The target is a UspA domain protein from Halalkalicoccus.

Target sequence: MQILVPIDGSGSSFDALRFGVEFARGFDADLAVVHFAAERTEATDDLFERARGEIRDGGLEADPELIETDVVTESGAARKVGERIVSLARERGYDHVVMGRATSGRLERFVVGSASEAVVEESDLPVTLIP

Starting antibody Fv: VH: QVQLQESGPGLVAPSQSLSITCTVSGFSLTDSFVNWVRQPPGKGLEWLGMILRNDFTLYNSALKSRLSISKDNSKSQVFLKMNSLHTDDTARYYCARDRKKEGFYWGQGTTVTVSS VL: DIVLTQSPASLSASVGETVTITCRASGNIKNFLAWYQQKQGKSPQLLVYYANKLADGVPSRFSGSGSGTQYSLKINSLQPDDFGSYYCQHPFFTTTFGGGTKLEIK

Structure prediction before any mutation:
Amino acid sequence: MQILVPIDGSGSSFDALRFGVEFARGFDADLAVVHFAAERTEATDDLFERARGEIRDGGLEADPELIETDVVTESGAARKVGERIVSLARERGYDHVVMGRATSGRLERFVVGSASEAVVEESDLPVTLIP
Amino acid sequence: QVQLQESGPGLVAPSQSLSITCTVSGFSLTDSFVNWVRQPPGKGLEWLGMILRNDFTLYNSALKSRLSISKDNSKSQVFLKMNSLHTDDTARYYCARDRKKEGFYWGQGTTVTVSS
Amino acid sequence: DIVLTQSPASLSASVGETVTITCRASGNIKNFLAWYQQKQGKSPQLLVYYANKLADGVPSRFSGSGSGTQYSLKINSLQPDDFGSYYCQHPFFTTTFGGGTKLEIK
């Protein structure tokens, strides 16, 4: 079993990461953690260091991966990122996606939480949304 | 050693709310997830929801608007609340320790009848 | 998202016979499947986990098998105490149960 956790730095995406780590450990499942951005920056490195901390604290080893894409800078980025999550899951054979939900007063840079509706609509892939 | 025991109201009128308490022993609620499952008379098992160690909850999507799961770690108790009861909510209600890929360890269950 | 289809819905068999109950998943569940026995008026009791591992105290005449989307519970040399209902479960996130199989002994 392979579990995909997209992250964007929001609290809800890190709650989703902690949830995914807990399940992956108990099921002896693999954890894949991804972030979508147009390019790698210092903010990307800081995000990945935070994510590695959570993964190690949960007793797993996984290395967060950057998925470079310009769709994050485009109009309708949330839907396009959602579509990219679904296509990535099909290409790589992920069995379950764990995502954070959008919160009140959504921030544009936290696109993963906003993408959750597109992922649910686009796929027969099992998805768990973490409030 | 490990035990879960459900305590509920027995008989409840339609449109009222259901409250069931699951009291656990032999493990800590800070170390385990707990699930709720119901079984209408003569029918199959229906998962209702779960509560994680950190109080996060997941619910059966068909029932989510009516359900609330909470817990008190210090009292070793998990609570199920269900609003706006119908006669179709008549069932035996179980709490269960989540053992992940090893499945569930079940309580004895408590029967709730929804009737006038 | 995962749907479990259990068959048959009911089954009658004689003591000493071998019976097989099946559980089909709507997608690959990679052996994350448990089997339970439920006697009338009692809670479910774990028989098999991870598709083919016997729970502690379960007689060796019970066995689980399968992979991918197709799973089975086999009961060899059926005993009178084996009557009741049997359920499969996919114990992963928002867990899913099969519809059940009622086993009646002639």

All structures and binding effects described here were computed, and none was measured.

## Trial 1: L:F32M

The edit L:F32M, in CDR-L1, left predicted binding about the same. (H: and L: mark the antibody's heavy and light chains, each numbered sequentially; target residues have no prefix.) The phenylalanine had rested against the target's M1 and F27. Methionine kept only F27, while H:K101 gained a salt bridge to D28, so the ring appeared dispensable. The starting design remained the incumbent, the best design so far and the basis for the next trial.

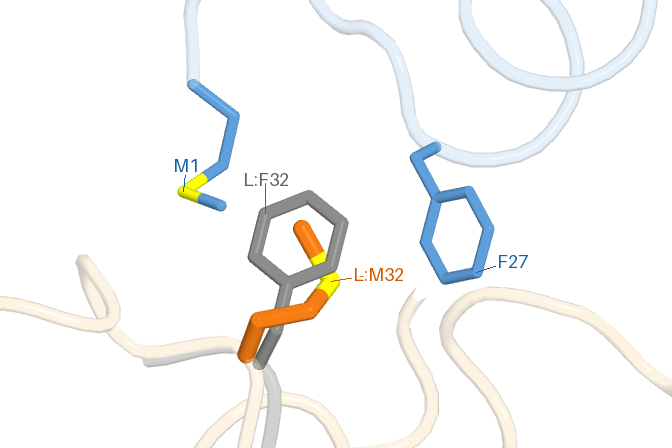
L:F32M beside target M1 and F27, with the old side chain in gray, the new one in orange and target residues in blue. Here and below, any dashes link polar atoms that lie close in one sampled model; some don't hold up in repeat predictions, and the text doesn't count them.

## Trial 2: L:P91L and L:F93G

Together, the CDR-L3 edits L:P91L and L:F93G were predicted to diminish binding sharply. L:P91 had only grazed F27, whereas L:F93 had nestled among I3, F19, F23, H96 and V98. The variant could not be placed reliably on the target. Glycine has no side chain to fill that largely hydrophobic patch, a plausible cause, although the pair did not isolate it. Neither edit was kept.

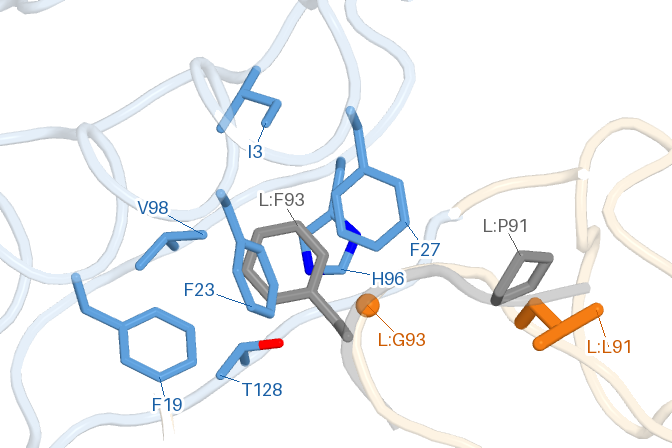
L:P91L and L:F93G with target I3, F19, F23, F27, H96 and V98.

## Trial 3: L:F93R

L:F93R came out far behind in the prediction and was discarded. No dependable binding arrangement emerged to replace the ring's contacts around I3, F19 and F23. Arginine is large, but its charged tip is costly to remove from water, which suggested that this patch needed nonpolar bulk.

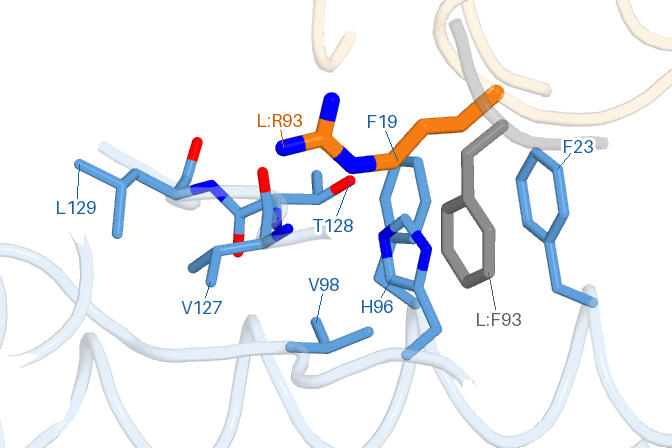
L:F93R laid onto the earlier design's pose, near target F19, F23, H96 and V98.

## Trial 4: H:L52E

With H:L52E in CDR-H2, the antibody was predicted to bind much more weakly, and the incumbent stood. The leucine had lain against F19; with glutamate, the antibody's placement became uncertain. A carboxylate is a poor substitute for a hydrocarbon against an aromatic ring, and the target's nearby E22 may also have repelled it.

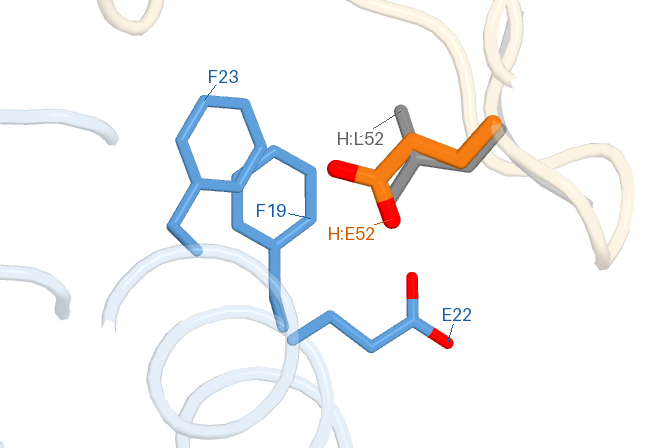
H:L52E overlaid on the earlier design's pose, with target F19, E22 and F23.

## Trial 5: H:F33I and H:L52K

Combining H:F33I in CDR-H1 with H:L52K was expected to hurt badly, so both were dropped. The original residues had together covered F19, E22 and F23 on a target helix, and the variant gave no trustworthy complex. Both charges had now fared poorly at H:52, consistent with a need for a nonpolar side chain, though losing the H:F33 ring may also have mattered.

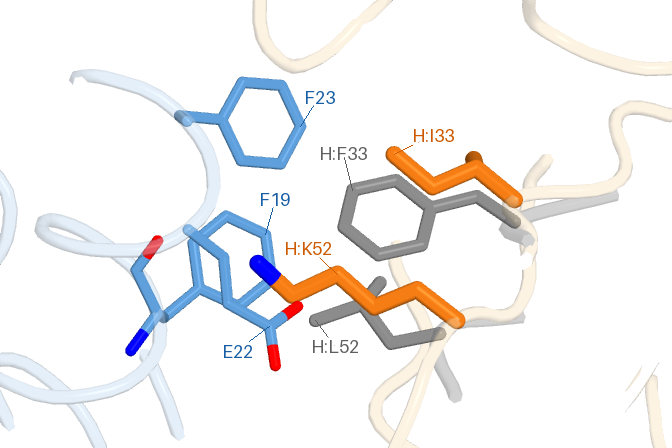
H:F33I and H:L52K laid onto the earlier design's pose, beside target F19, E22 and F23.

## Trial 6: H:F56I and L:F92R

The pair H:F56I and L:F92R fell far behind the incumbent in the prediction. H:F56, in CDR-H2, had touched D15, F19 and I130, while L:F92, in CDR-L3, had sat against M1, I3, F27 and H96. The new complex was too uncertain to read. Placing a charge among mostly nonpolar neighbours could explain the loss, but so could removing either ring.

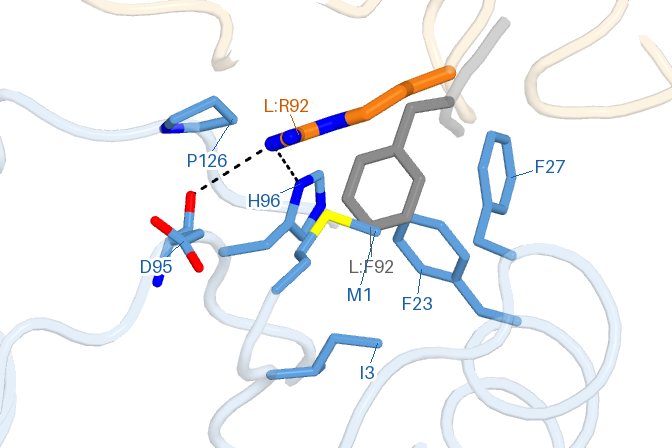
L:F92R with target M1, I3, F27, D95 and H96.

## Trial 7: L:F32Y and L:P91N

L:F32Y with L:P91N was predicted to diminish binding and was not kept. Tyrosine held F27 but lost M1, and asparagine, like proline, hardly reached F27. Elsewhere, L:F92 gained P126 and L:F93 gained F27, but H:M50 lost F23, H:L58 lost T128 and L:K30 stopped packing against M1. The added polar groups may have unsettled the fit, though neither edit could be singled out.

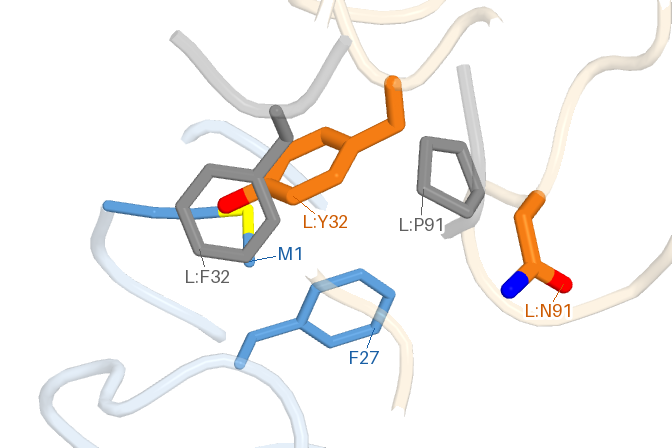
L:F32Y and L:P91N next to target M1 and F27.

## Trial 8: H:L58V and H:K101V

The variant carrying H:L58V and H:K101V was predicted to bind more weakly than the incumbent. In CDR-H2, valine preserved the leucine's contacts with F19 and T128. In CDR-H3, it only brushed F27, against which the lysine had packed. Lysine's long hydrocarbon stem can cover a ring that valine struggles to reach, so lost reach was one possible cause, but a cost at H:58 could not be excluded.

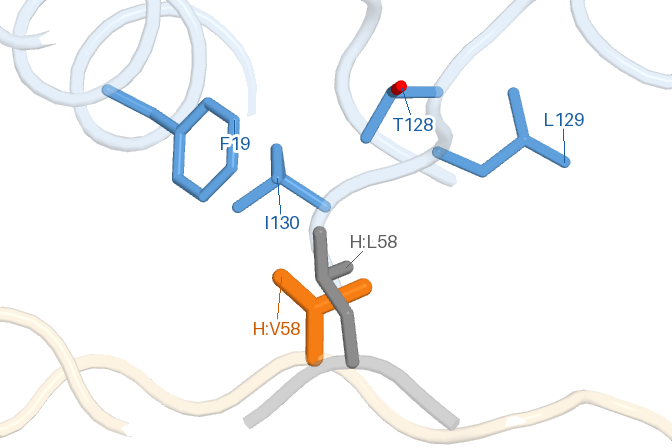
H:L58V with target F19, T128, L129 and I130.

## Trial 9: L:F92H

On its own, L:F92H was expected to hurt severely, leaving the starting design in place. Phenylalanine had contacted M1, I3, F27 and H96, but histidine yielded no reliable placement. Histidine is also a flat aromatic ring, only smaller and more polar. Its failure suggested that this site depended on a broad hydrophobic surface.

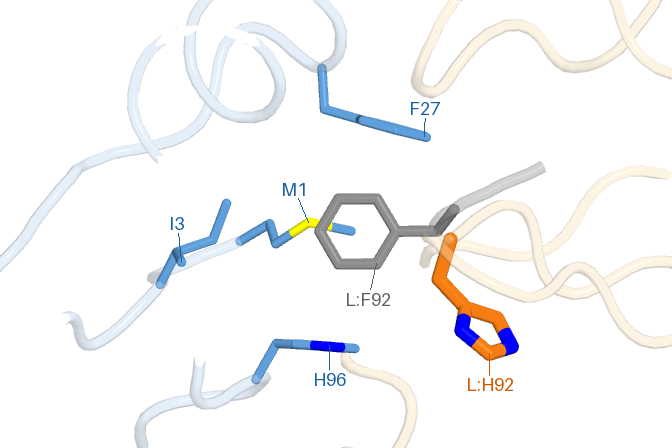
L:F92H among target M1, I3, F27 and H96.

## Trial 10: H:R53L

H:R53L, in CDR-H2, was predicted to boost binding, and this design became the incumbent. Arginine had formed a salt bridge with E22. Leucine instead lay against E22 and hydrogen-bonded to it through the backbone. Its neighbour H:N54 gained backbone and side-chain hydrogen bonds to E22, and H:L52 reached F23. An exposed salt bridge often contributes little because water competes for both charges, and giving this one up apparently let the loop fit more closely around the glutamate.

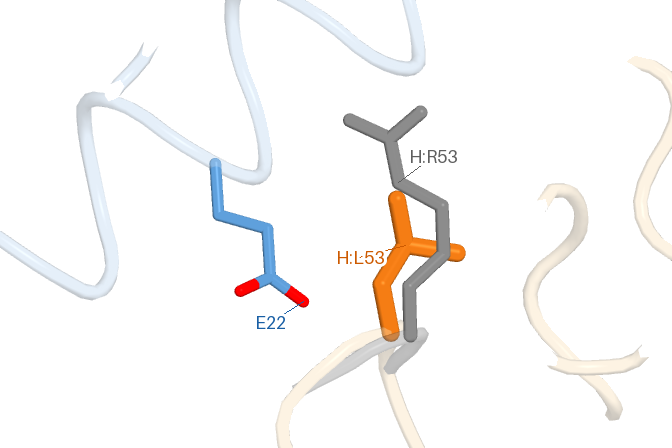
H:R53L at target E22, with the old binder laid onto the new pose.

## Trial 11: H:F56L

H:F56L came out behind the new incumbent in the prediction. The phenylalanine by now spanned R18, F19 and E22 along the helix, whereas leucine touched only F19. H:L52 and L:F92 also lost F23, and L:K30 lost a hydrogen bond to the backbone of G93. In this setting, the smaller side chain seemed to cover too little of the helix.

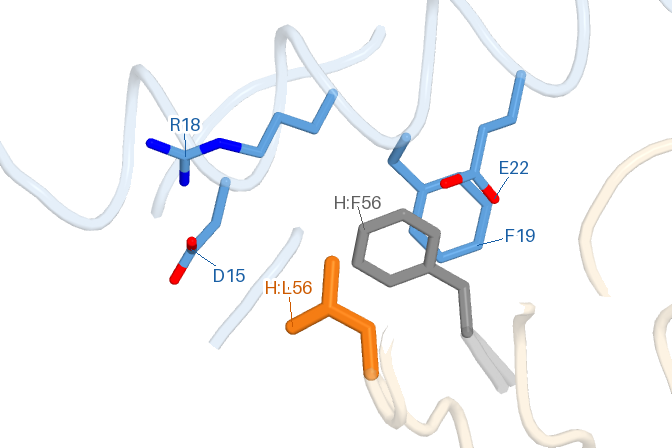
H:F56L alongside target D15, R18, F19 and E22.

## Trial 12: L:F93I

With L:F93I, the antibody was predicted to bind more tightly, so the edit joined H:R53L in the incumbent. Isoleucine retained I3, F23 and H96 but gave up F19 and V98, while L:F92 picked up A29. These contacts did not readily explain the gain. Unlike glycine or arginine, isoleucine preserved nonpolar bulk, and its compact shape may have fitted more comfortably than the ring.

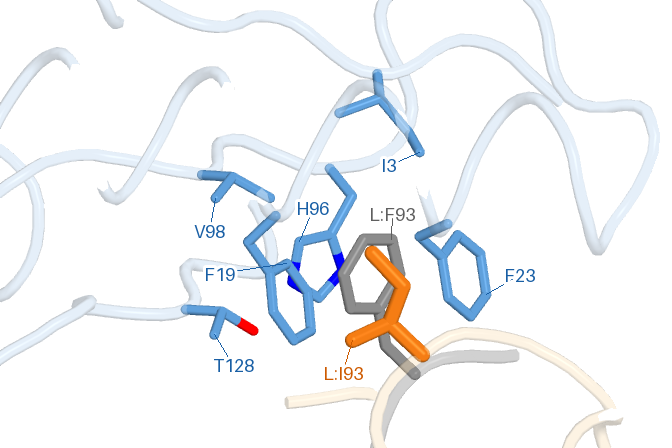
L:F93I with target I3, F19, F23, H96 and V98.

## Trial 13: H:K100G and L:P91L

Pairing H:K100G with L:P91L was expected to hurt, and neither was carried forward. H:K100, in CDR-H3, had leaned on F27 and D28 and formed a salt bridge with D28; glycine merely skimmed G26 and F27. The leucine did pack against F27, and H:K101 took over the salt bridge. H:F33 traded G26 for E22, which H:F56 lost. A more flexible CDR-H3 or crowding by the leucine might have outweighed the gains.

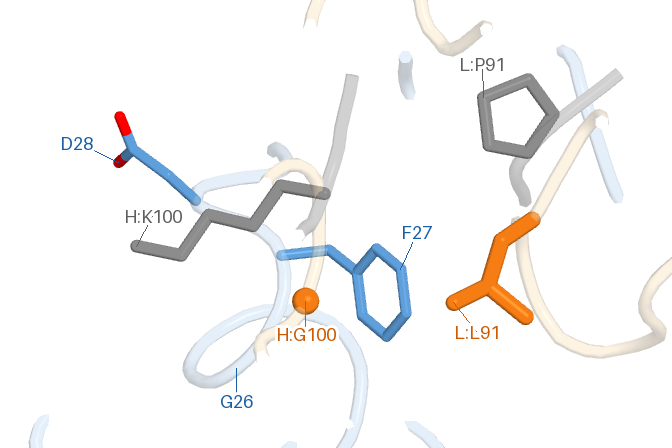
H:K100G and L:P91L near target G26, F27 and D28.

## Trial 14: H:L53F and H:D98T

H:L53F together with H:D98T came out ahead in the prediction, and both entered the incumbent. Phenylalanine kept the backbone hydrogen bond to E22 and spread over E22, R25 and G26, where glycine's lack of a side chain leaves room for a ring. In CDR-H3, threonine settled against F27, which aspartate had scarcely met.

H:F33 gained E22 and F27, and H:M50 moved from F23 to F27, while H:L58 lost F19 and H:K100 lost F27. Wider coverage of the helix and removal of a charge beside F27 were both plausible benefits, but their shares could not be separated.

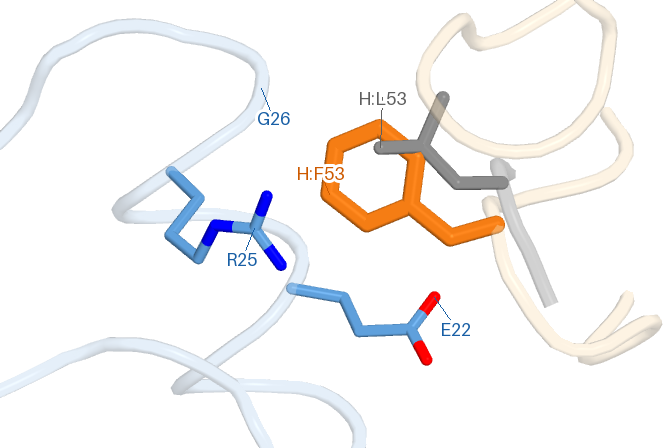
H:L53F beside target E22, R25 and G26.

## Trial 15: H:F56L and H:K100D

H:F56L combined with H:K100D finished about level in the prediction, so the incumbent stayed. This time leucine kept the ring's contacts with R18, F19 and E22, which suggested that its cost in trial 11 depended on the surrounding residues. Aspartate put a negative charge near D28, where lysine had packed, and H:L58 lost F23. Neither change produced an evident net penalty, although the edits could have offset each other.

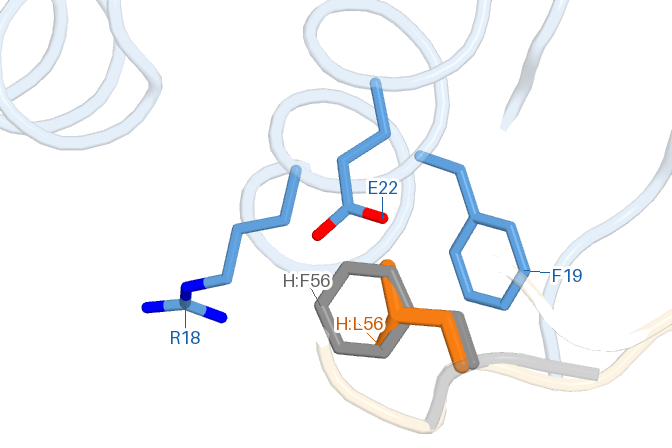
H:F56L with target R18, F19 and E22.

## Trial 16: H:L52I

H:L52I was predicted to diminish binding and was set aside. Both isomers contacted F19, E22 and F23, but with isoleucine, nearby H:F56 lost E22. Isoleucine branches closer to the backbone and may have nudged the loop out of its fit. Taken with the charged variants, this implied that both shape and hydrophobicity mattered at H:52.

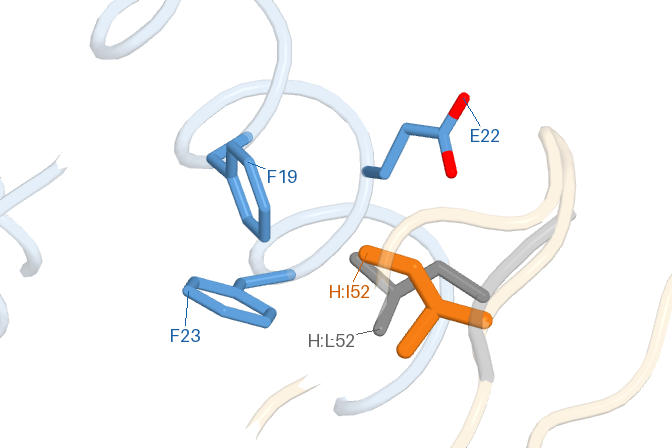
H:L52I next to target F19, E22 and F23.

## Trial 17: H:F56L and L:F92K

The design with H:F56L and L:F92K was predicted to bind far more weakly than the incumbent. Leucine held only F19, while lysine kept M1 but lost I3, F27 and A29. H:L58 regained F19, but H:M50 lost F27, L:K30 lost M1, and H:K101 lost its hydrogen bond to the F27 backbone. Given the milder outcomes with H:F56L earlier and the large losses whenever L:F92 was replaced, the lysine was the likelier main cause, though it was not tested alone.

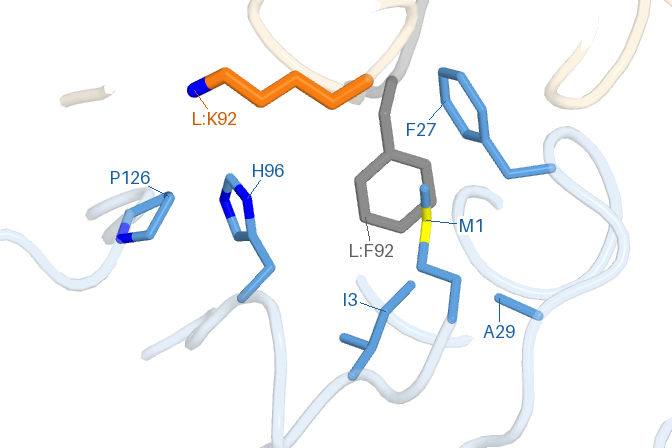
L:F92K with target M1, I3, F27 and A29.

## The final design and what the target favors

The best design overall came from trial 14. It differed from the start by H:R53F (reached through leucine), H:D98T and L:F93I, and was predicted to bind far more tightly, with a confidently modelled interface.

Final sequence: VH: QVQLQESGPGLVAPSQSLSITCTVSGFSLTDSFVNWVRQPPGKGLEWLGMILFNDFTLYNSALKSRLSISKDNSKSQVFLKMNSLHTDDTARYYCARTRKKEGFYWGQGTTVTVSS VL: DIVLTQSPASLSASVGETVTITCRASGNIKNFLAWYQQKQGKSPQLLVYYANKLADGVPSRFSGSGSGTQYSLKINSLQPDDFGSYYCQHPFITTTFGGGTKLEIK

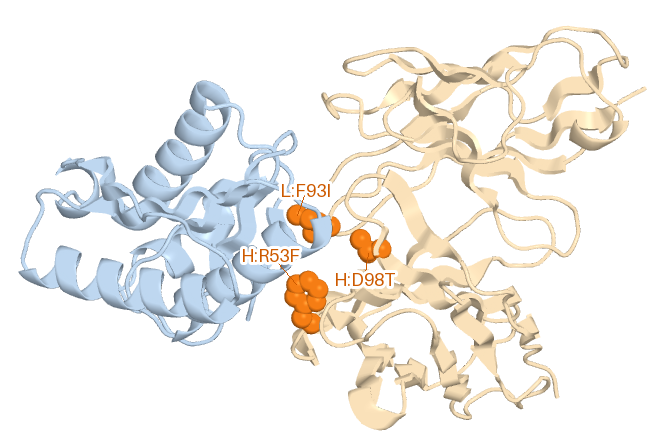
The whole final complex, with the target in pale blue, the binder in pale orange and side chains that differ from the start as orange spheres.

The predictions favored nonpolar cover for the target's helical F19, F23 and F27 and the adjoining strand residue I3. In the light chain, that meant phenylalanine at L:92 and a hydrophobic side chain at L:93, with isoleucine preferred over phenylalanine. In the heavy chain, it meant leucine at H:52 and, most dependably, phenylalanine at H:56, supported by H:F33, H:M50 and H:L58. Phenylalanine at H:53 and threonine at H:98 were favored as a pair.

Polar contacts bordered this core in the final model. The H:53 backbone and H:N54 hydrogen-bonded to E22, H:K101 bonded to the backbone of F27 and D28, and L:K30 formed a salt bridge with D95.

The predictions argued against charge at H:52, L:92 or L:93, and against even the modest changes H:L52I and L:F92H. Replacing L:P91, shortening H:K101 or introducing glycine at L:93 or H:100 also looked unfavorable, though these were tried only alongside other edits.